# Tuning a helical minibinder against a Microvirga DUF930 protein

The target was a DUF930 domain-containing protein from Microvirga, possibly a single domain of it, and the binder was a 90-residue minibinder.

Target sequence: MTTPMVRFTLATSAFLLCLGSAQAANSRLPAGFMKMEPKTRSLQICNYKGSREIAKEKEYSRLDRVVVDAMSSPTFDRNVISGDGGAFRVRGQWHRLQFKCVLADDNLSATSFTYQVGDIIPEDEWERYGLWR

Starting design: MELKVKLDKKTLKEALEFAEQYSSGSDGELEKFKKDFKALADADDLEGLLDLIKKFFSKTPIYARRLISIVAQGYLIDLYEQEEEEEEEE

In silico complex, binder last:
């Protein structure tokens, strides 16, 4: 009386049940986001978080773009991305941006974004940094 | 018959204007890019958009990165606005 069928059937069922929740969370992001190189994806998340945080100031409420890596590559230290070579656009003018962006443990959202606004970037520098009208 | 979120019209226009500003290709190459970009955006094909951008700006990676950022920010804004609306509908 040896019926070894129990071994593999139980393992398969338990494994499928355990994974359902995690995969549902990942399904909210488009597949193209999940296929981005991880550092590139993190920069986009920080760009978005920065746009929400900077717009809280009335002076910058009409900002429409953030590029945290505009003029130089940021520093990546675990889940913290920071630098002084970012830029943001408000009313057709690009400002220099110093920033610090803290990502959640899964690197799919940002938990904080702090910043300092710098000088207007002259239009004759835009092409070098890929800034646009 | 409301489909899932697509890249909004304002972001699409800005992305195409960016490509016009920094294209080094012929007018024919630019017009083909714009046609392909619109088709992929209408199909909600972000992976295809990223591949098209990288190919079009393969000689100028900095411009590829900027155009990717325009597209990605558009998707993230729309995604997170939907999540905020769903959470309020408890």
């Amino acid at each position: 009386m040896t019926t070894p069928m129990v071994r593999f059937t139980l393992a398969t069922s338990a494994f499928l049940l355990c994974l359902g929740s995690a995969q549902a969370a990942n399904s909210r992001l488009p597949a193209g986001f999940m296929k981005m190189e991880p550092k590139t994806r993190s920069l986009q998340i920080c760009n978005y978080k920065g746009s929400r945080e900077i717009a809280k100031e009335k002076e910058y409420s009409r900002l429409d773009r953030v590029v945290v890596d505009a003029m130089s590559s940021p520093t990546f230290d675990r889940n913290v991305i920071s630098g002084d070579g970012g830029a943001f656009r408000v009313r057709g003018q690009w400002h220099r941006l110093q920033f610090k962006c803290v990502l959640a443990d899964d690197n799919l959202s940002a938990t904080s974004f702090t910043y300092q606004v710098g000088d207007i970037i002259p239009e004759d520098e835009w092409e070098r940094y890929g800034l646009w009208r | 018959m409301e489909l899932k979120v697509k890249l909004d019209k304002k972001t699409l226009k800005e992305a195409l204007e960016f490509a016009e500003q920094y294209s080094s290709g012929s007018d024919g190459e630019l017009e083909k890019f714009k046609k392909d970009f619109k088709a992929l955006a209408d199909a909600d094909d972000l992976e295809g958009l990223l591949d098209l951008i990288k190919k079009f700006f393969s000689k100028t990676p900095i411009y590829a990165r900027r155009l990717i950022s325009i597209v990605a920010q558009g998707y993230l804004i729309d995604l997170y606005e939907q999540e905020e609306e769903e959470e309020e509908e408890e």

The binder's fourth helix ran along the target, setting Arg66 against target Asp69 and Leu76 against target Phe33, Gln44 and Tyr48. Its first helix gathered Glu14, Phe18, Gln21 and Tyr22 around target Trp132, while its third covered the target's surface from Pro30 to Met36.

All structures were computed, and each change in binding reflects how a prediction model rated the interface rather than a measurement. Every candidate was built on the best design so far, called the reference, and compared with it.

## Along the fourth helix

The first candidate was A72S+L79Y. Binder Ala72 had rested on target Phe33 and Gln44, and binder Leu79 on target Arg28 and Leu29. Together the swaps were expected to help, and this became the reference. Both new residues kept the same partners, while the binder's N-terminal segment gained contacts: Glu2 packed on target Pro30 and hydrogen-bonded to the backbone of target Ala31, and Leu3 made a backbone hydrogen bond with target Arg28. A ring at 79 may cover the target's loop better, but neither swap could be credited alone.

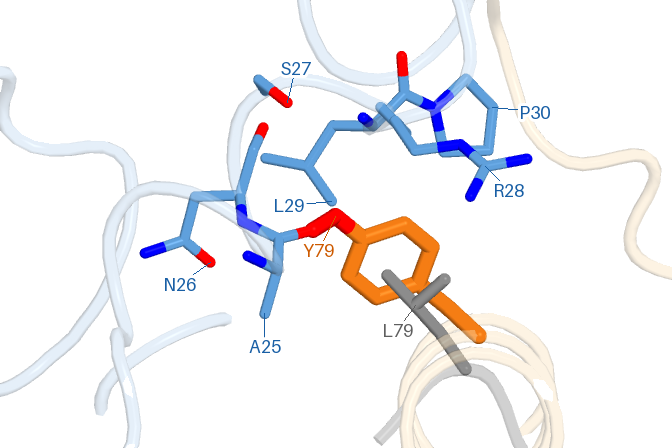
L79Y beside target Arg28, Leu29 and Pro30, with the old side chain gray, the new one orange and target residues blue. The close-ups each come from a single predicted structure, whose polar contacts are dashed; a bond that most other predictions lack is treated as absent in the text.

I70W enlarged binder Ile70, which lay against target Trp132. It was expected to hurt badly. The new ring touched target Arg65 as well as Trp132, but the new N-terminal contacts disappeared. A bulky, rigid indole probably could not fit without shifting the binder.

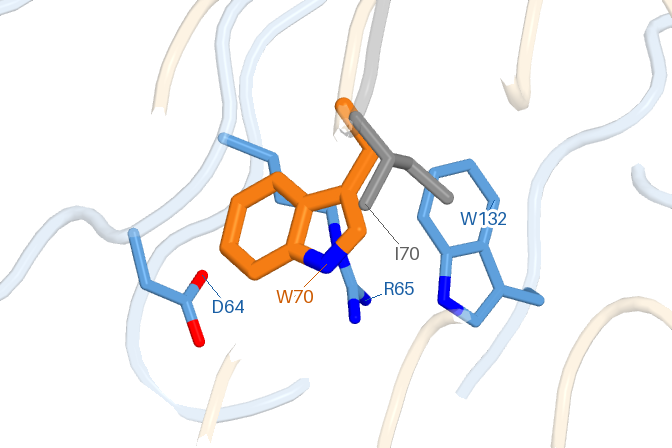
I70W near target Asp64, Arg65 and Trp132, with the old binder laid onto the new pose.

Y79F removed the hydroxyl from binder Tyr79, the neighbor of target Arg28 and Leu29. Predicted binding stayed about level, and tyrosine was retained. Phenylalanine kept both partners and added target Pro30, suggesting that the hydroxyl was dispensable. The N-terminal contacts vanished here too, so their loss alone need not signal a poorer design.

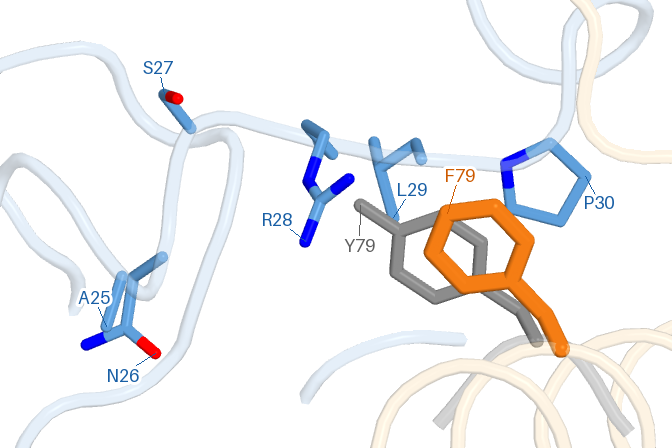
Y79F alongside the target's Arg28, Leu29 and Pro30.

Binder Ile68 only grazed target Thr40 and Gln44 before the swap I68M. A large drop in binding was predicted. Methionine still just brushed Gln44, while binder Val5, Tyr22 and Ser72 lost their packing on target Pro30, Gly130 and Phe33, respectively. Those scattered losses hinted that isoleucine supported the binder's own packing, though its target contacts explained little.

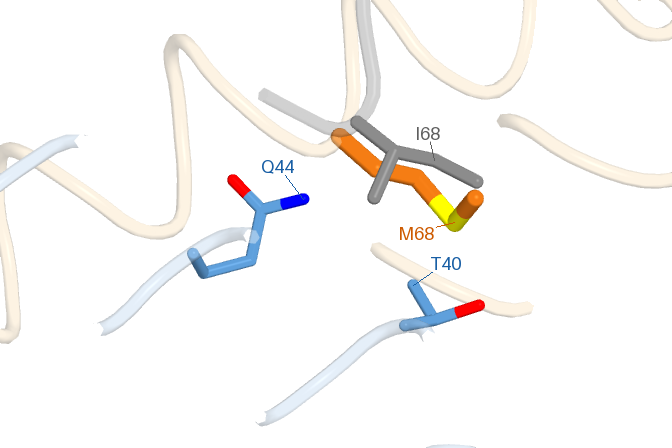
I68M with target Thr40 and Gln44.

R66E+L76K changed charge at two sites. Binder Arg66 had formed a salt bridge with target Asp69, hydrogen-bonded to the backbone of target Asp69, Ala70 and Tyr129, and packed against nearby residues including Trp132. Binder Leu76 had nestled among target Phe33, Gln44 and Tyr48. The pair was expected to hurt severely, and the model could no longer place the binder with confidence. Glutamate might be repelled by Asp69, and lysine would bring charge into a largely nonpolar patch, but the effects could not be separated.

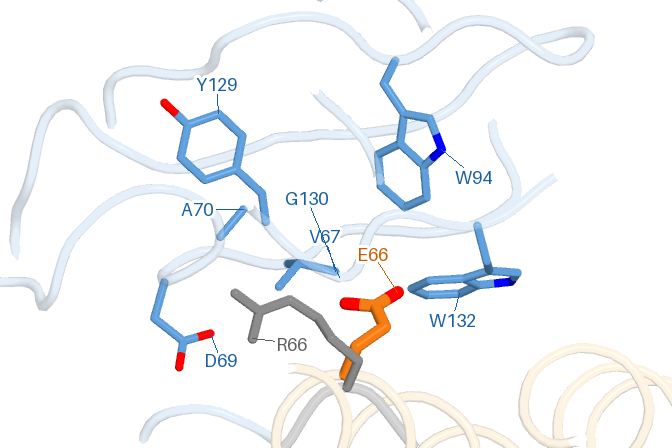
R66E near target Asp69, Ala70, Tyr129 and Trp132, with the variant laid onto the earlier design's pose.

E83R reversed the charge of binder Glu83, which in the reference scarcely reached target Arg28. It was expected to make little difference and was not adopted. Arginine skimmed target Asn26 and Ser27, and the N-terminal contacts were lost. This peripheral position seemed to contribute little with either charge.

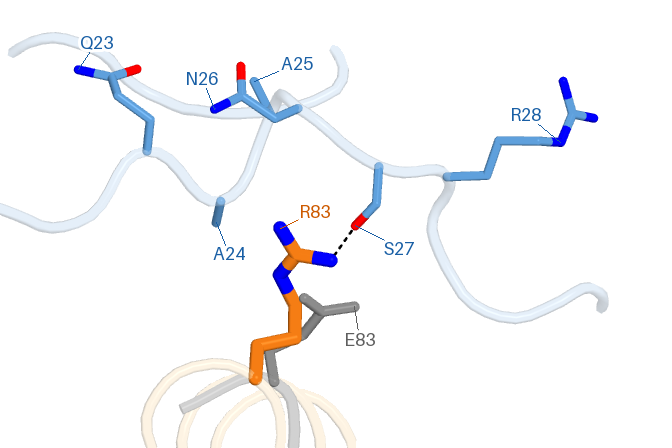
E83R beside target Asn26, Ser27 and Arg28.

L76V shortened binder Leu76 within its patch of target Phe33, Gln44 and Tyr48. Even so modest a swap was expected to hurt greatly. Valine kept the same neighbors, although the N-terminal contacts went. It probably filled the space less snugly, and its branching next to the backbone suits a helix less well than leucine's shape does.

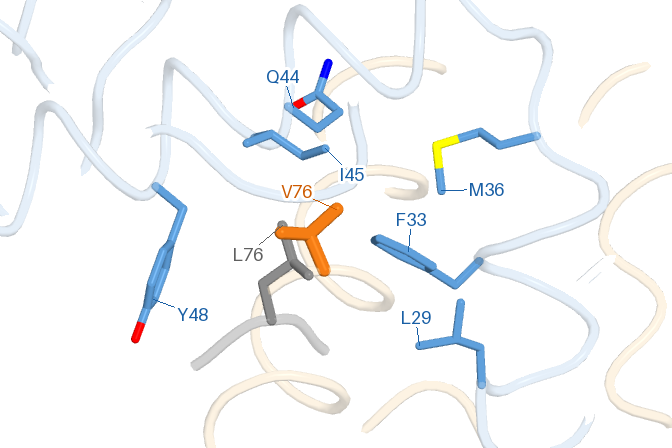
L76V among target Phe33, Gln44, Ile45 and Tyr48.

## The N-terminal segment and the contacts with target aromatics

In E2Q+Y63F, one swap neutralized binder Glu2, which touched target Pro30 and Ala31. The other took the hydroxyl from binder Tyr63, which hydrogen-bonded to the backbone of target Glu127 and packed on target Gly130. The combination was expected to hurt. Gln2 found no lasting partner, and Phe63 lay on Glu127 and Gly130 without the hydrogen bond. Either loss could have been responsible.

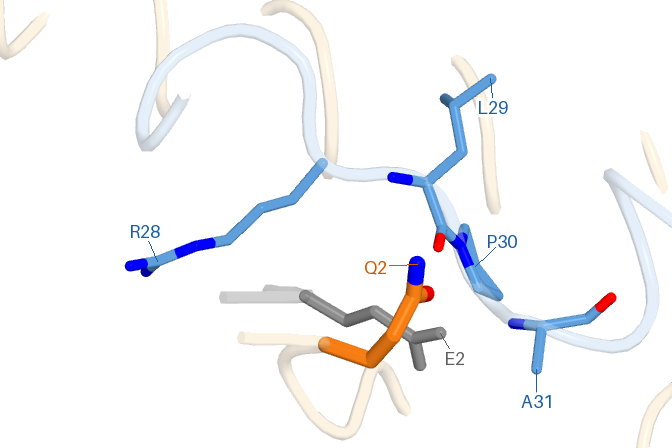
E2Q next to target Arg28, Pro30 and Ala31.

I70M gave binder Ile70, beside target Trp132, an unbranched replacement. The prediction hardly moved, so isoleucine stayed. Methionine preserved the Trp132 contact, and hydrogen bonds appeared from binder Thr11 to target Arg65 and from binder Ser69 to target Gln44, while the N-terminal contacts lapsed. A flexible nonpolar chain apparently fitted where tryptophan had not.

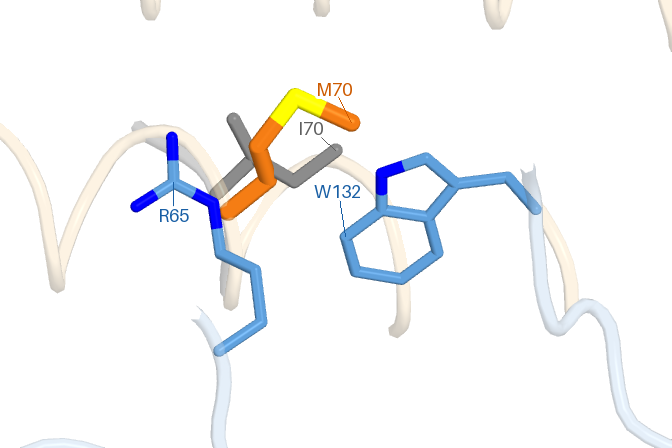
I70M with the target's Arg65 and Trp132.

E2Q+L76I altered binder Glu2, at target Pro30 and Ala31, together with binder Leu76, at target Phe33, Gln44 and Tyr48. Weaker binding was expected. Gln2 again had no steady contact, and Ile76 no longer packed on Tyr48. As with valine, branching near the backbone may have been a poor fit, but the accompanying swap left the cause uncertain.

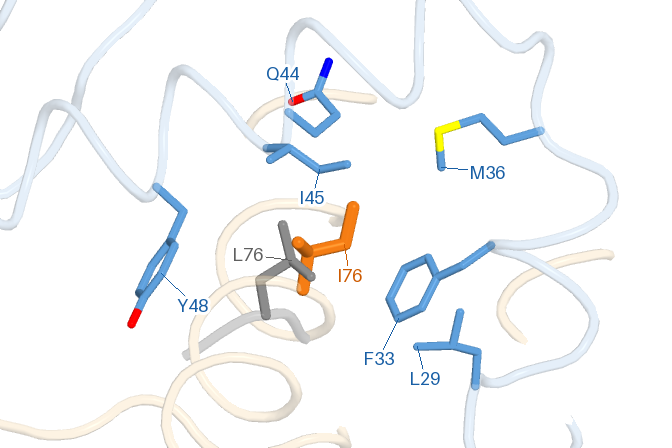
L76I amid target Phe33, Gln44 and Tyr48.

Y80F trimmed the hydroxyl from binder Tyr80, whose ring leaned on target Tyr48. This was expected to hurt. Phenylalanine kept that packing, but binder Leu3 and Glu86 lost their hold on target Arg28. Tyr80 had hydrogen-bonded to the backbone of target Leu108 in the starting design, so its hydroxyl may have helped position this end of the helix.

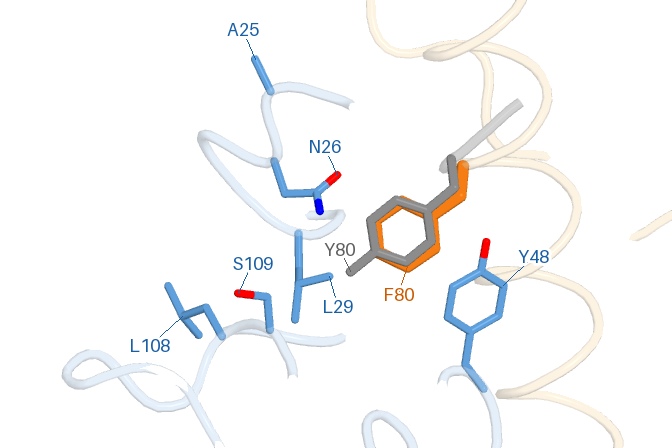
Y80F near target Tyr48, Leu108 and Ser109.

On the first helix, F18K replaced binder Phe18, which packed against target Trp132. The swap was expected to hurt a great deal. Lysine still reached the tryptophan, but the N-terminal contacts were lost. A slim, charged chain was probably a poor substitute for a broad nonpolar ring against the indole.

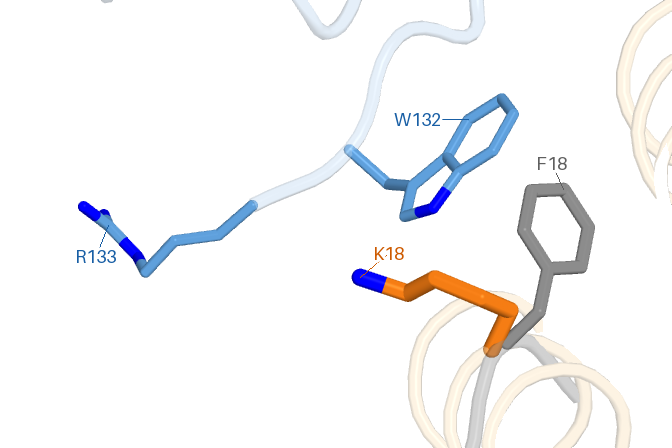
F18K by target Trp132 and Arg133, with the old binder superposed on the new pose.

I77T put a smaller, polar residue in place of binder Ile77, another neighbor of target Tyr48. It was expected to help, and the reference now carried A72S+L79Y+I77T. Threonine made only glancing contact with Tyr48, so the contacts did not explain the gain. Less bulk may have let the helix settle more comfortably.

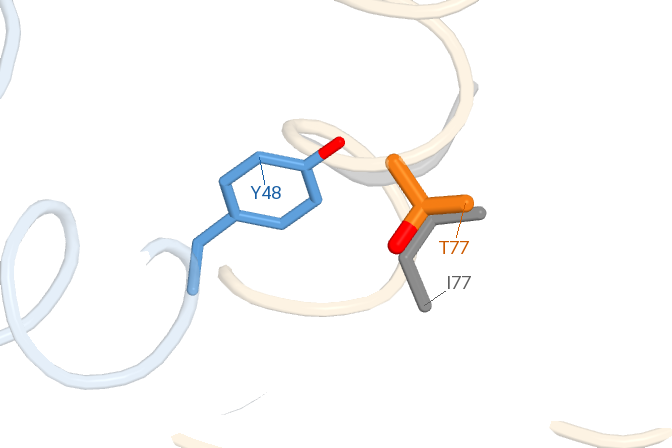
I77T beside the target's Tyr48.

## Charged partners and the target's Arg28 to Phe33 stretch

E14R reversed the charge of binder Glu14, which formed salt bridges with target Arg65 and Arg89 and both packed on and hydrogen-bonded to target Trp132. Little change was expected overall, and glutamate remained. Arginine paired with target Asp64 and still touched Trp132, though it sat close to the like charge of Arg89. Having both acidic and basic partners within reach probably let this site accept either sign.

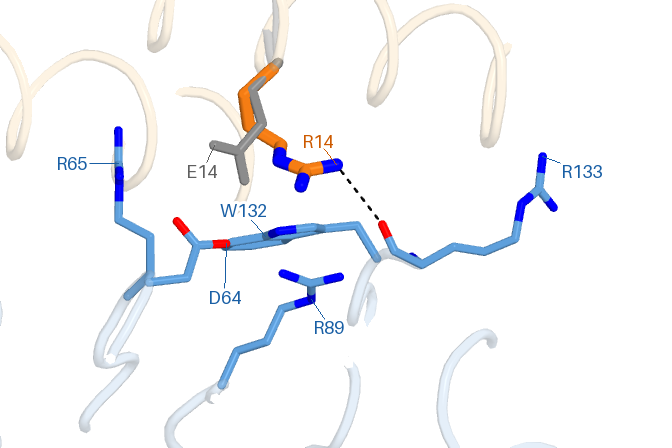
E14R among target Asp64, Arg65, Arg89 and Trp132.

I70Q+E84D made binder Ile70 polar at its contact with target Trp132 and shortened binder Glu84, the salt-bridge partner of target Arg52. Taken together, they were expected to hurt. Gln70 still lay on the tryptophan, whereas Asp84 held no steady contact. Aspartate was likely too short for the bridge, though the amide against the indole could also have been costly.

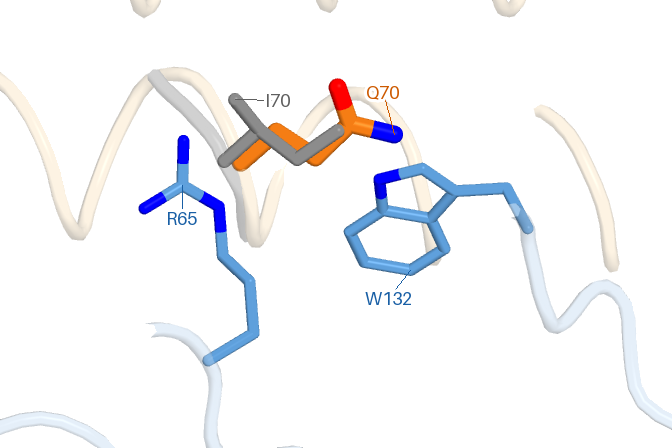
I70Q near target Arg65 and Trp132.

Y75T removed the ring of binder Tyr75, which packed on target Phe33. The prediction was for weaker binding. Threonine touched both Phe33 and target Pro30, while the N-terminal contacts fell away. Its small side chain presumably could not match the packing of one aromatic ring against another.

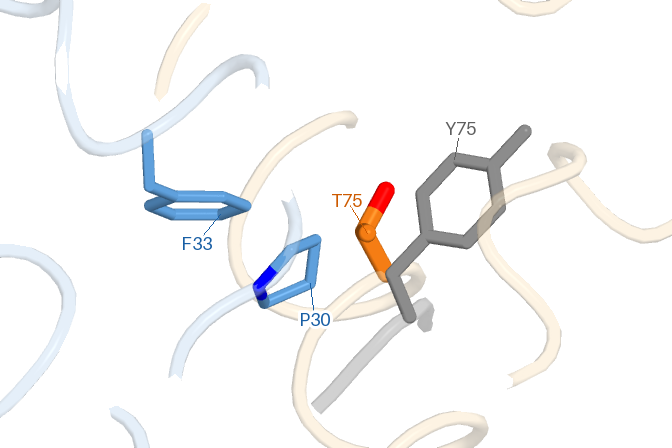
Y75T with target Pro30 and Phe33.

R66N put a short, neutral residue in place of binder Arg66, with its salt bridge to target Asp69, its backbone hydrogen bonds and its packing on target Trp132. The swap was expected neither to help nor to hurt appreciably, and was not kept. Asparagine hydrogen-bonded to the backbone of target Tyr129 and Gly130 and still touched Trp132. Meanwhile the binder's own Arg65 took up hydrogen bonds to the backbone of target Asp69 and Ala70, which probably compensated.

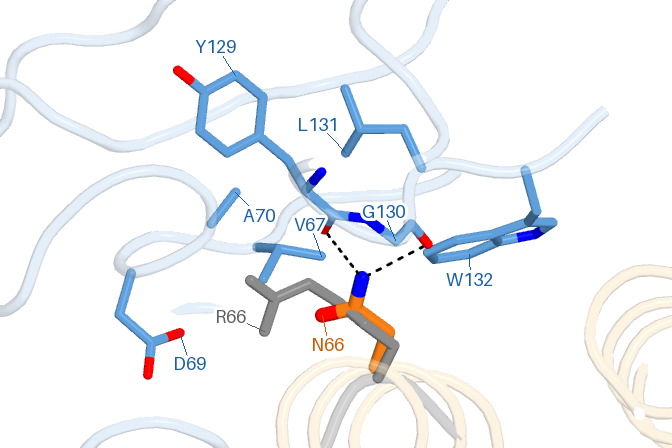
R66N near target Asp69, Ala70, Tyr129, Gly130 and Trp132.

Y79A cut back binder Tyr79 where it covered target Arg28 and Leu29. It was expected to hurt. Alanine touched only Leu29, and the N-terminal contacts were lost, although binder Val5 reached Arg28. Since phenylalanine had been tolerated, the position appeared to need enough bulk to cover the loop.

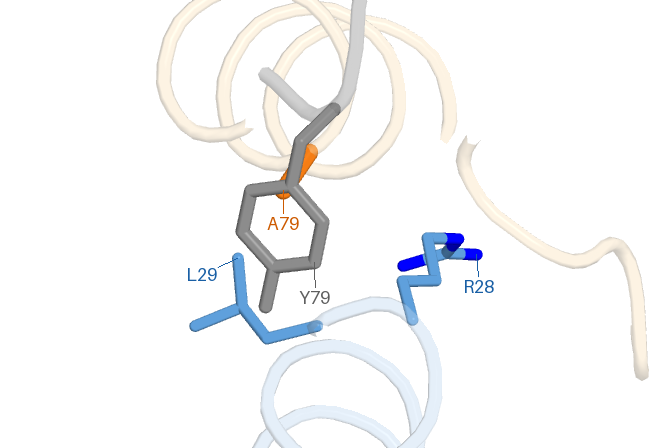
Y79A next to target Arg28 and Leu29.

## The whole interface

The best design carried A72S+L79Y+I77T. Its interface was modelled with confidence, and it was expected to bind far better than the starting design.

Final design: MELKVKLDKKTLKEALEFAEQYSSGSDGELEKFKKDFKALADADDLEGLLDLIKKFFSKTPIYARRLISIVSQGYLTDYYEQEEEEEEEE

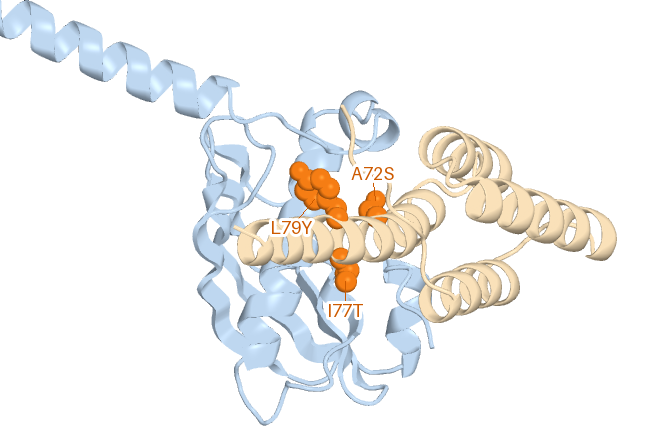
The final complex, with the target pale blue, the binder pale orange and the side chains that differ from the start as orange spheres.

The predictions favored well-fitted nonpolar side chains against the target's aromatic residues. At target Trp132, that meant phenylalanine at binder position 18 and isoleucine or methionine at 70. Around target Phe33, Gln44 and Tyr48, it meant leucine at 76 and tyrosine at 75 and 80, with the smaller threonine at 77. An aromatic ring at 79 suited target Arg28 and Leu29, in designs that also carried serine at 72.

Charge requirements looked looser. Binder positions 14 and 83 accepted either sign, and 66 accepted asparagine, with a neighboring arginine stepping in. Glu2, Tyr63 and Glu84 of the binder seemed worth keeping, although they were changed only alongside other swaps.

The predictions argued against lysine at binder position 18, tryptophan at 70, valine at 76, small residues at 75 or 79, loss of the hydroxyl at 80, and glutamate at 66 combined with lysine at 76. They also favored isoleucine over methionine at 68, even though that position hardly met the target.